Tuning a nanobody interface against the transcriptional repressor SdpR

The target, SdpR from Synergistota: MIDDTQMKKTAILKGLAHPVRMSIVEELATREMCVCDIAEMFHFDRTTISKHLALMKSLGILEDRREGLNVYYSLRMECLAQLLSCVERVVLGEDPGLFPAGCDCDSREARR

The starting nanobody: EVQLVESGGGLVQPGGSLRLSCAASGFTFSRYRMGWFRQAPGQEREFVALITRSGVNADYSDSAKGRFTISRDNAKNTVYLQMNSLKPEDTGVYFCAALKYASGRDPEARVDYWGQGTQVTVSS

Computed backbone of the complex, before any changes:
Amino acid sequence: MIDDTQMKKTAILKGLAHPVRMSIVEELATREMCVCDIAEMFHFDRTTISKHLALMKSLGILEDRREGLNVYYSLRMECLAQLLSCVERVVLGEDPGLFPAGCDCDSREARR
Amino acid sequence: EVQLVESGGGLVQPGGSLRLSCAASGFTFSRYRMGWFRQAPGQEREFVALITRSGVNADYSDSAKGRFTISRDNAKNTVYLQMNSLKPEDTGVYFCAALKYASGRDPEARVDYWGQGTQVTVSS
Repeated sequence: MIDDTQMKKTAILKGLAHPVRMSIVEELATREMCVCDIAEMFHFDRTTISKHLALMKSLGILEDRREGLNVYYSLRMECLAQLLSCVERVVLGEDPGLFPAGCDCDSREARR
Repeated sequence: EVQLVESGGGLVQPGGSLRLSCAASGFTFSRYRMGWFRQAPGQEREFVALITRSGVNADYSDSAKGRFTISRDNAKNTVYLQMNSLKPEDTGVYFCAALKYASGRDPEARVDYWGQGTQVTVSS
């Protein structure tokens, strides 16, 4: 059965399904970064990085804020970093383990 | 009035464990990232650990990774640092910190609130 929930989950995962976007999520797991710092990290121009960031923001994966002339991005769906970590362990041939308890894509509510 | 009150410091032998707590009040705790920093005598204060608003993700200094665990309880407005396998090099004053925005370049530069610190001494 394909319902609205499955379609929304698919859109989020498609937004994650790019090596640059995965790397951006991992770098933003705990800290925010401005667009210029993100672009420097990946050796891409700001236009290319901005398109990736805009896509992930539109899906609710990232959030942004302005401070003066700078735009800073941070991870809104914090559990996606854990998902990527789990997948990485499998890719490296390690025991994938279980997802950590308390993973929550809407992190405003307390999870333990 | 913002308060960050650390507790749980003390004297411990090498290889021992301590659990630090930091009770927060006077701000919306769940809207802030929380961190631990430490300062040894004659040294600059250094980053130890950072935890996200929800507690799902954490980052550690190289010296803390694998031995220390940061956690938080948003219902109790408290952040913790579990320190295992303690070494004499871990001796110092440990500060709780609240950060609304945690910079990727220099986390200490964006600390909004500091605690008073709690002494940790690792010696035989």

The site on SdpR combines a loop (A29 to E32), strand residues including E63 and R65, and the helical residues D37, E78 and Q82. The nanobody's CDR2 spans target T30 and E78, with T52, S54 and N57 all hydrogen bonding to the latter. Its CDR3 runs along target R31 and E32 and forms salt bridges nearby. Residues are numbered sequentially along each chain, not by an antibody scheme. All structures and binding effects here are model predictions, and experiments might show something different.

Each candidate is built on the current lead, initially the starting nanobody, and compared with it.

1. V56L is expected to enhance affinity. In CDR2, valine rests against target E78 while its backbone hydrogen bonds to target Q82. The longer leucine does both and also reaches target C79. That added nonpolar contact may outweigh the loss of two hydrogen bonds from binder R33 and N57 to the target loop's backbone. This candidate becomes the current lead.

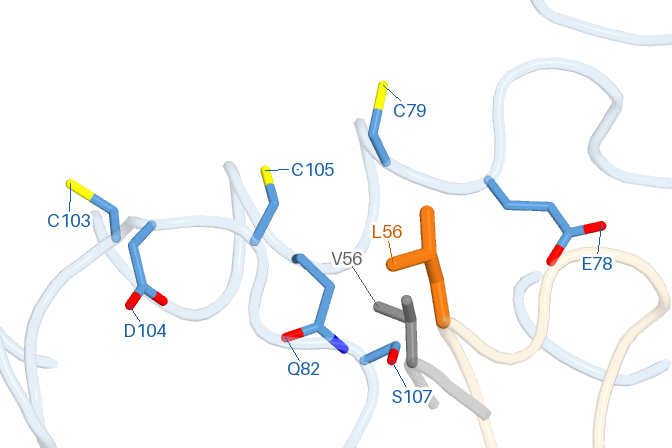
V56L near target E78, C79 and Q82, with the old side chain gray, the new one orange and target residues blue. Throughout, dashed lines are the polar contacts of just the one model drawn; the text counts only contacts that most of the models share.

2. With S54K, computed binding goes down. Serine hydrogen bonds to target E78 through both its backbone and its hydroxyl. Lysine might seem a natural partner for a glutamate, but this variant has no reliable bound structure. One possibility is that a long side chain fits poorly in this part of CDR2. S54 stays.

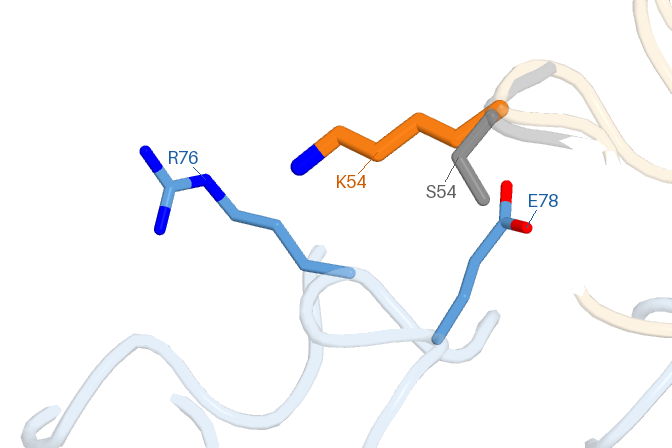
S54K beside target R76 and E78.

3. R33H+T52F is predicted to diminish binding greatly. In the current lead, R33 of CDR1 forms a salt bridge with target E63, while T52 touches target T30 and hydrogen bonds to target E78. Histidine is shorter than arginine and mostly neutral, and phenylalanine is bulky and has no hydroxyl. Either could do harm, but the variant cannot be placed with confidence. Both changes are dropped.

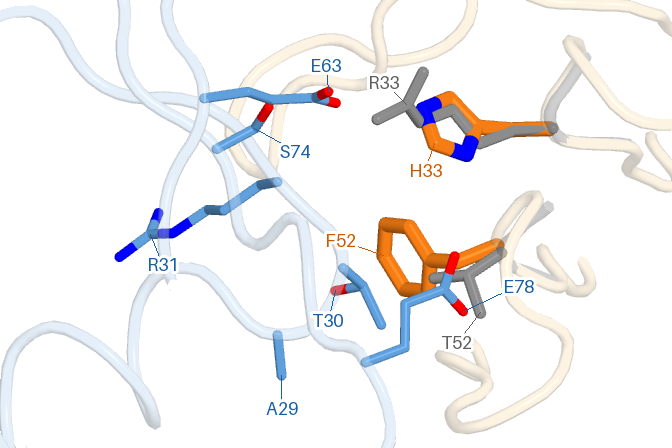
R33H+T52F laid onto the current lead's pose, near target T30, E63 and E78.

4. L56K+A102S is expected to reduce affinity sharply. L56 lies against target E78 and C79, and A102 of CDR3 against target R31 and E32. Both changes put polar groups where nonpolar ones were packing, which may be the cost. With no trustworthy pose and two changes at once, the cause stays open. Neither is kept.

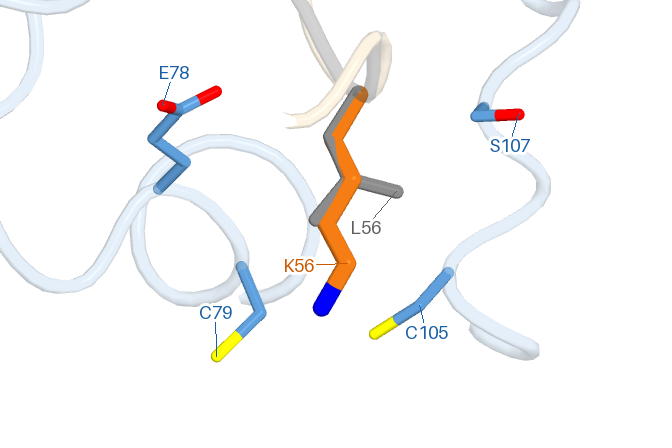
L56K laid onto the current lead's pose, near target E78 and C79.

5. A102Y is predicted to boost binding. Where alanine touches target R31 and E32, tyrosine packs against target T30 and R31, and its backbone hydrogen bonds to that of target E32. In CDR2, S54 gains contact with target E78, and N57 recovers its bond to the backbone of target A29. The broad ring plausibly seats the nanobody more firmly on the target loop. Y102 is carried forward.

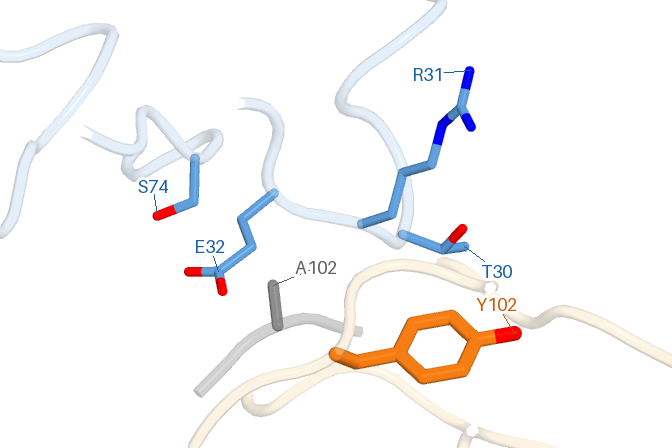
A102Y with target T30, R31, E32 and S74.

6. Y101H leaves computed binding about the same. This CDR3 tyrosine leans on target R65, and histidine keeps that contact while adding a hydrogen bond to it. An exposed hydrogen bond competes with water, which may explain why it brings no clear gain. The current lead retains Y101.

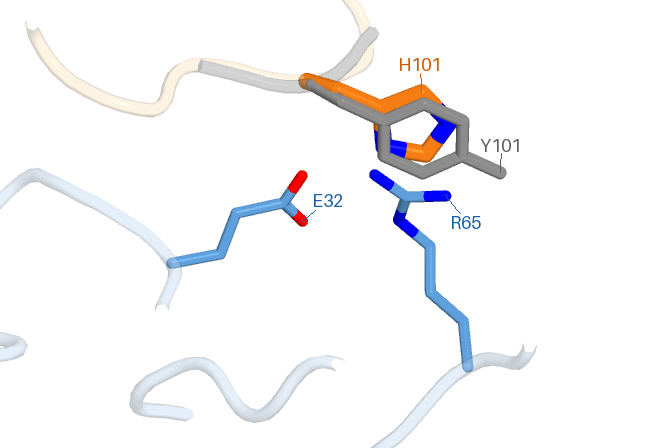
Y101H beside target E32 and R65.

7. With Y102S, computed binding goes down steeply. The variant has no dependable pose, but serine is too small to cover target T30 and R31 as the ring does. A backbone bond to target E32 is chemically possible for either residue, so the result suggests that the side chain itself matters. Y102 stays.

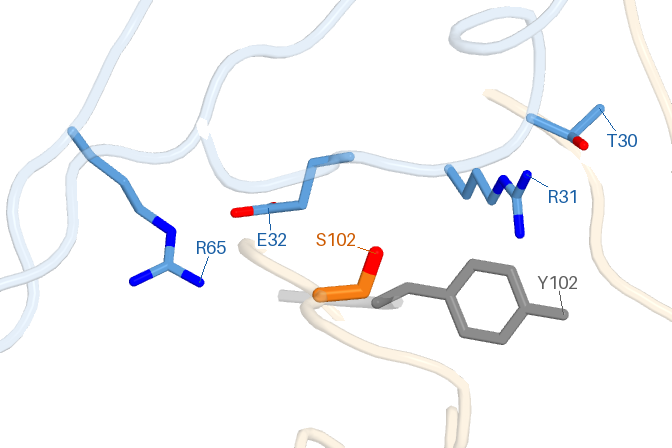
Y102S with target T30, R31, E32 and R65.

8. T52S+N57V is expected to reduce affinity greatly. Serine keeps the hydrogen bond to target E78 but lacks threonine's methyl group and its packing against target T30 and E78. Valine touches target A29 and T30, yet cannot make asparagine's hydrogen bonds to target Q82 and the backbones of target A29 and E78. Binder R105 also loses its salt bridge to target D37. Any of these losses may contribute, and the pair is set aside.

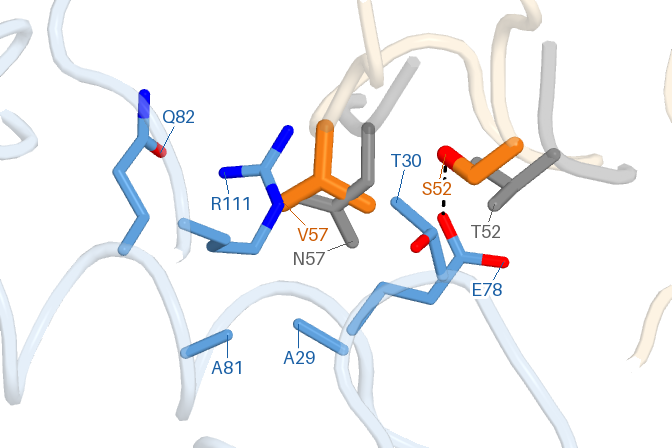
T52S+N57V among target A29, T30, E78 and Q82.

9. S54R+R110K is predicted to diminish binding. R54 retains the backbone bond and packing with target E78, but gives up serine's side-chain hydrogen bond and forms no salt bridge in return. In CDR3, K110 loses arginine's salt bridge to target E67 while staying near the positive target R65. Keeping a repulsion while losing an attraction could hurt, as could bulk at position 54. Neither change is adopted.

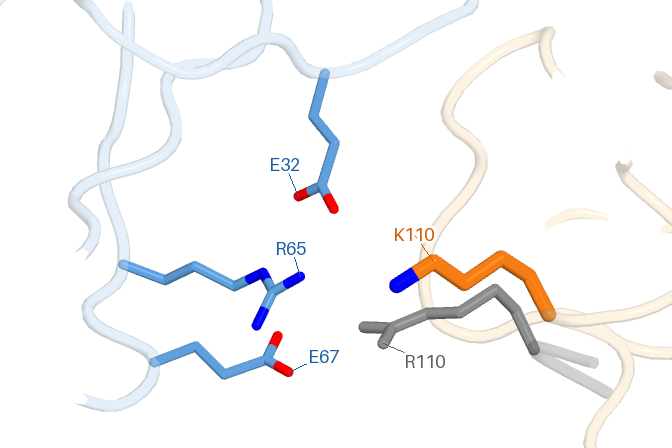
R110K near target E32, R65 and E67.

10. N57Y makes computed binding go down. Tyrosine spreads over target A29, T30, E78, A81 and Q82 and hydrogen bonds to the backbones of target E78 and Q82. However, asparagine's bond to target A29 disappears, binder L56 loses its bond to target Q82, and binder D59 and Y102 lose contact with target T30. The ring seems to gain its contacts at the expense of others, so N57 remains.

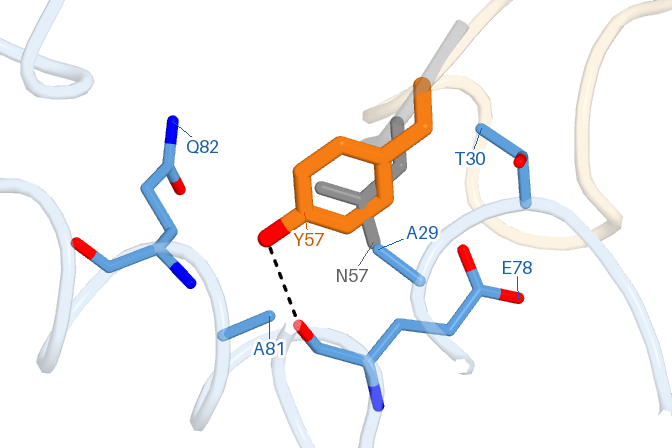
N57Y among target A29, T30, E78, A81 and Q82.

11. S103G+R110D is expected to reduce affinity. S103 in CDR3 only grazes target R31 and E32, whereas G103 makes a backbone hydrogen bond to target Q82, because the nanobody now sits in a different pose. D110 lacks the salt bridge to target E67 and finds no stable partner. Glycine may loosen CDR3, though the two changes cannot be separated. The current lead stands.

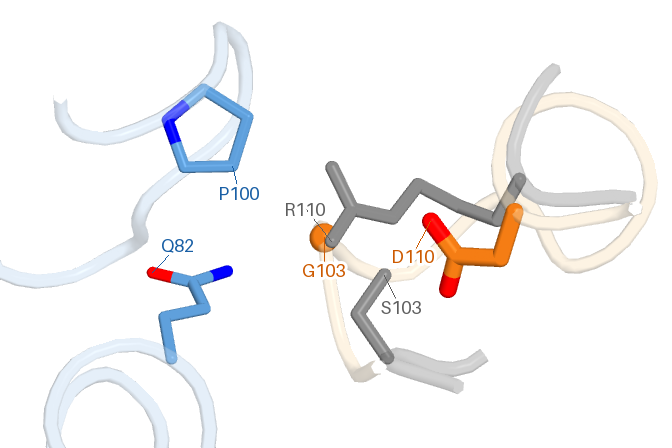
S103G+R110D with target Q82 and P100, the old binder laid onto the new pose.

12. With S54A+R110E, computed binding goes up. Alanine gives up the hydroxyl bond to target E78 but keeps its backbone bond and packing, and the backbones of binder G55 and L56 now bond to that glutamate too. E110 has no lasting target contact, so both the bridge to target E67 and the repulsion from target R65 vanish. The gain could reflect a closer CDR2 backbone fit, relief of that repulsion, or both. Both changes enter the current lead.

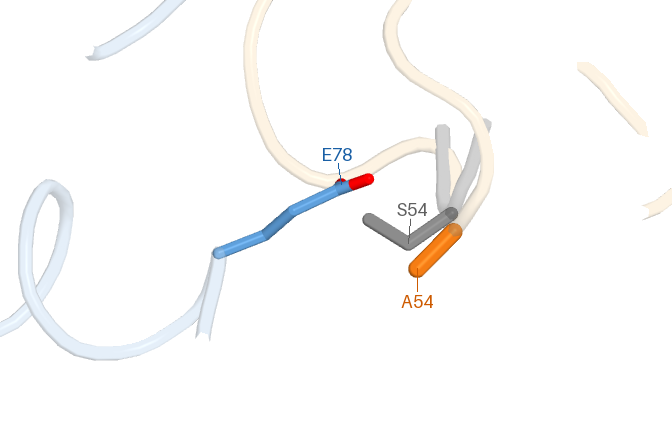
S54A beside target E78.

13. A54G+L56Y is predicted to boost binding. Glycine loses alanine's packing against target E78 while preserving the backbone bond. Tyrosine has the same partners as leucine, packing against target E78 and C79 with backbone bonds to target E78 and Q82. These contacts do not explain the gain, although glycine might ease the loop's turn and the ring might cover more surface. Both changes are carried forward.

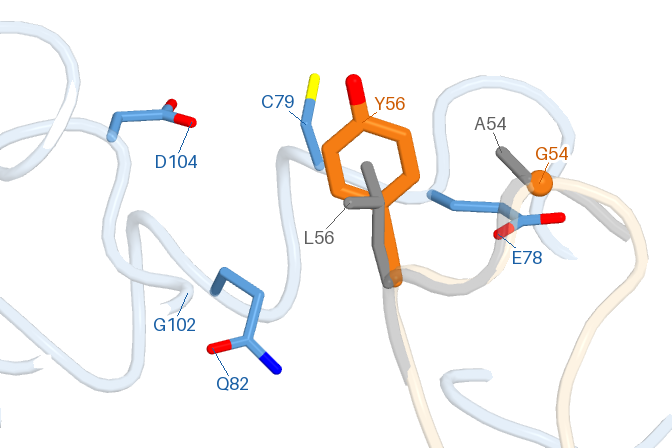
A54G+L56Y near target E78, C79 and Q82.

14. T52S+N57S is expected to reduce affinity. S52 again holds the hydrogen bond to target E78 without threonine's packing. S57 still touches target A29 but makes none of asparagine's hydrogen bonds, perhaps because it is too short. The pose shifts, and binder Y56 loses its backbone bonds to target E78 and Q82. New contacts from binder R33, L50 and R53 apparently do not compensate, and the pair is dropped.

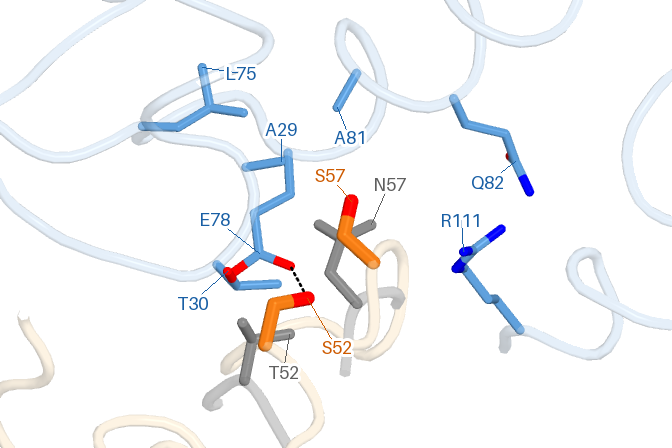
T52S+N57S among target A29, T30, L75, E78 and Q82.

15. For N57G+S103T, computed binding goes down. Glycine removes the amide that links target A29, E78 and Q82, and binder T52 no longer packs against target E78. In CDR3, T103 reaches target Y72, which serine did not, and Y101 gains contact with target E32. The CDR2 losses probably outweigh these additions. Neither change is kept.

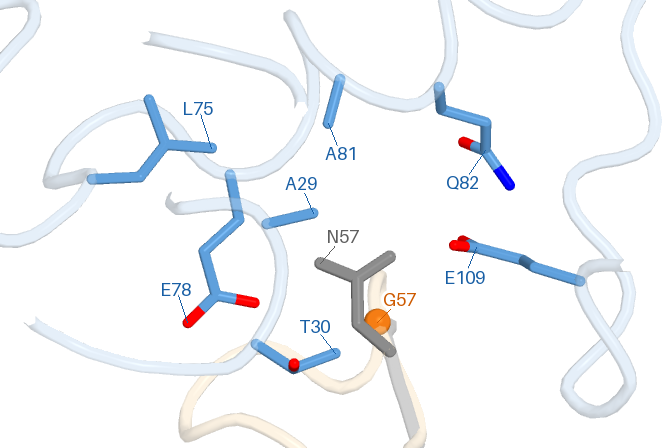
N57G near target A29, T30, E78 and Q82.

16. N57D+Y101K is predicted to diminish binding severely. Aspartate resembles asparagine in shape but cannot donate hydrogen bonds to backbone carbonyls, and it merely touches target T30. Binder G55 and Y56 also lose their backbone bonds to target E78. K101 rests on target R65 as tyrosine did, but now brings like charges together. Both changes look chemically mismatched, and both are discarded.

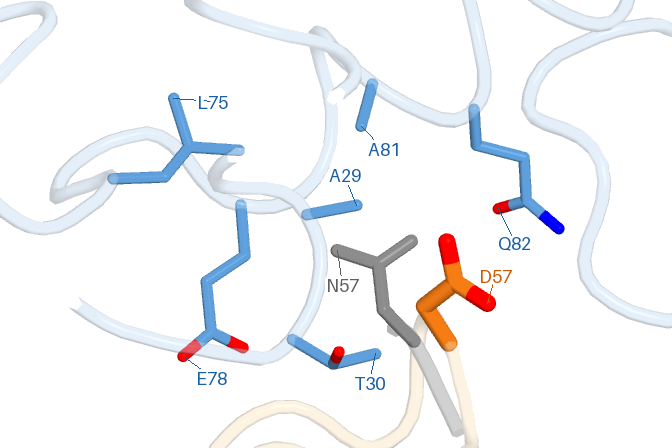
N57D with target A29, T30, E78 and Q82.

17. D59Y+S103Y is expected to reduce affinity by a wide margin. Y59 in CDR2 touches target T30 as aspartate did. Y103 turns a glancing contact into packing against target E32 and Y72, with hydrogen bonds to target R65 and E67, while binder T52 loses its packing against target E78. The contacts, mostly gains, do not account for so large a drop. The current lead is unchanged.

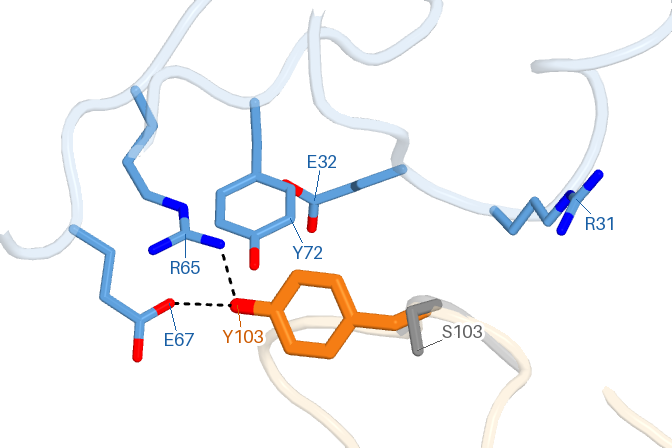
S103Y among target R31, E32, R65, E67 and Y72.

18. A58T has essentially no effect on predicted affinity. Alanine and threonine alike only brush target T30, so this CDR2 position appears to contribute little directly. A58 stays.

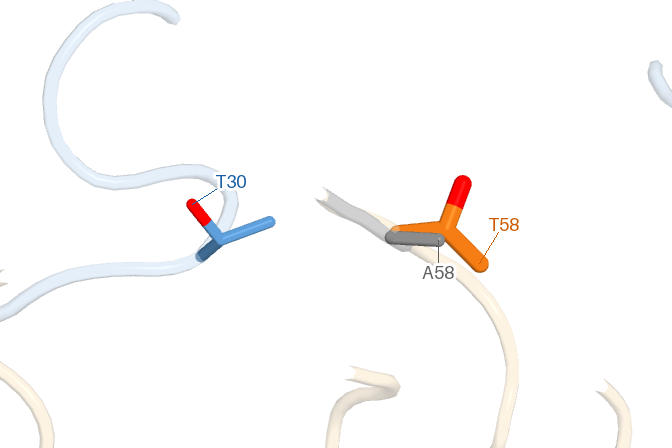
A58T beside target T30.

19. With Y56F+N57G, computed binding goes down. Phenylalanine preserves the packing against target E78 and C79, but the backbone bond to target Q82 is lost. Glycine again removes asparagine's hydrogen bonds, the pose shifts, and binder T52 stops packing against target E78. The resemblance to candidate 15 points toward N57G, though neither candidate isolates it. The pair is not adopted.

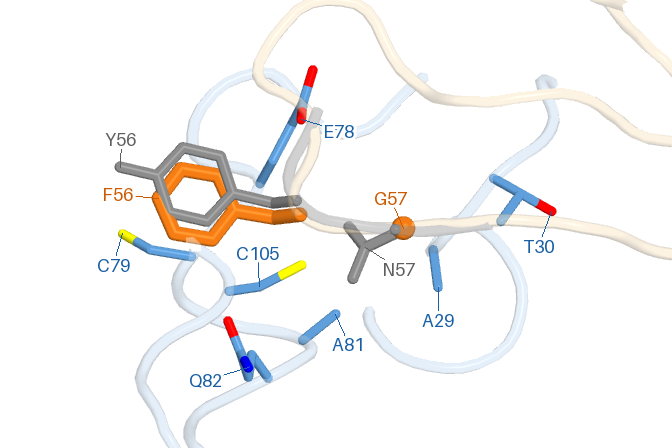
Y56F+N57G near target A29, T30, E78, C79 and Q82.

The best design overall is candidate 13. It carries S54G+V56Y+A102Y+R110E relative to the start, has a confidently modelled interface, and is predicted to bind far better.

Its sequence: EVQLVESGGGLVQPGGSLRLSCAASGFTFSRYRMGWFRQAPGQEREFVALITRGGYNADYSDSAKGRFTISRDNAKNTVYLQMNSLKPEDTGVYFCAALKYYSGRDPEAEVDYWGQGTQVTVSS

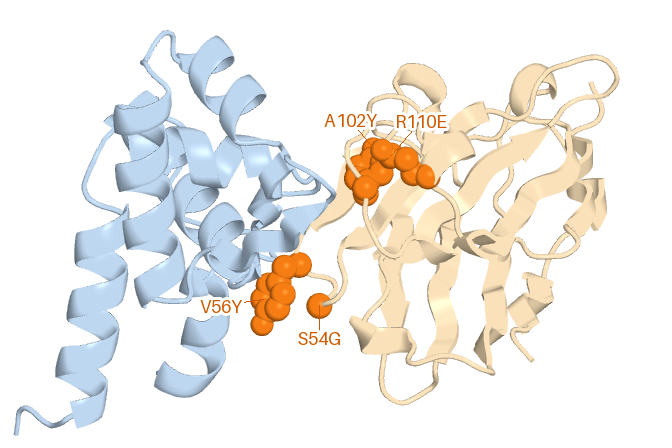
The final complex, with the target pale blue, the binder pale orange and side chains that differ from the start as orange spheres.

Against SdpR, the predictions favor a CDR2 that surrounds target E78 with hydrogen bonds from the backbone of binder residues 53 to 56. They prefer a small residue at binder position 54, and leucine or tyrosine at 56 to reach target C79. Binder T52 supplies both a hydroxyl and packing, while the amide of N57 ties target A29 to target E78 and Q82. Every candidate replacing either is predicted to bind less well, although only N57Y is tested alone.

In CDR3, the predictions favor tyrosine at 102 against target T30 and R31, with its backbone paired to target E32, and a tyrosine or histidine ring at 101 against target R65. Salt bridges from binder R53 to target E63 and from binder R105 to target D37 add to the modelled interface, whereas one from position 110 appears dispensable.

The choices to avoid, several judged only from paired changes, are long positive side chains at binder positions 54, 56 and 101, serine at 102, and bulky residues that gain contacts of their own while disturbing those around target T30 and E78.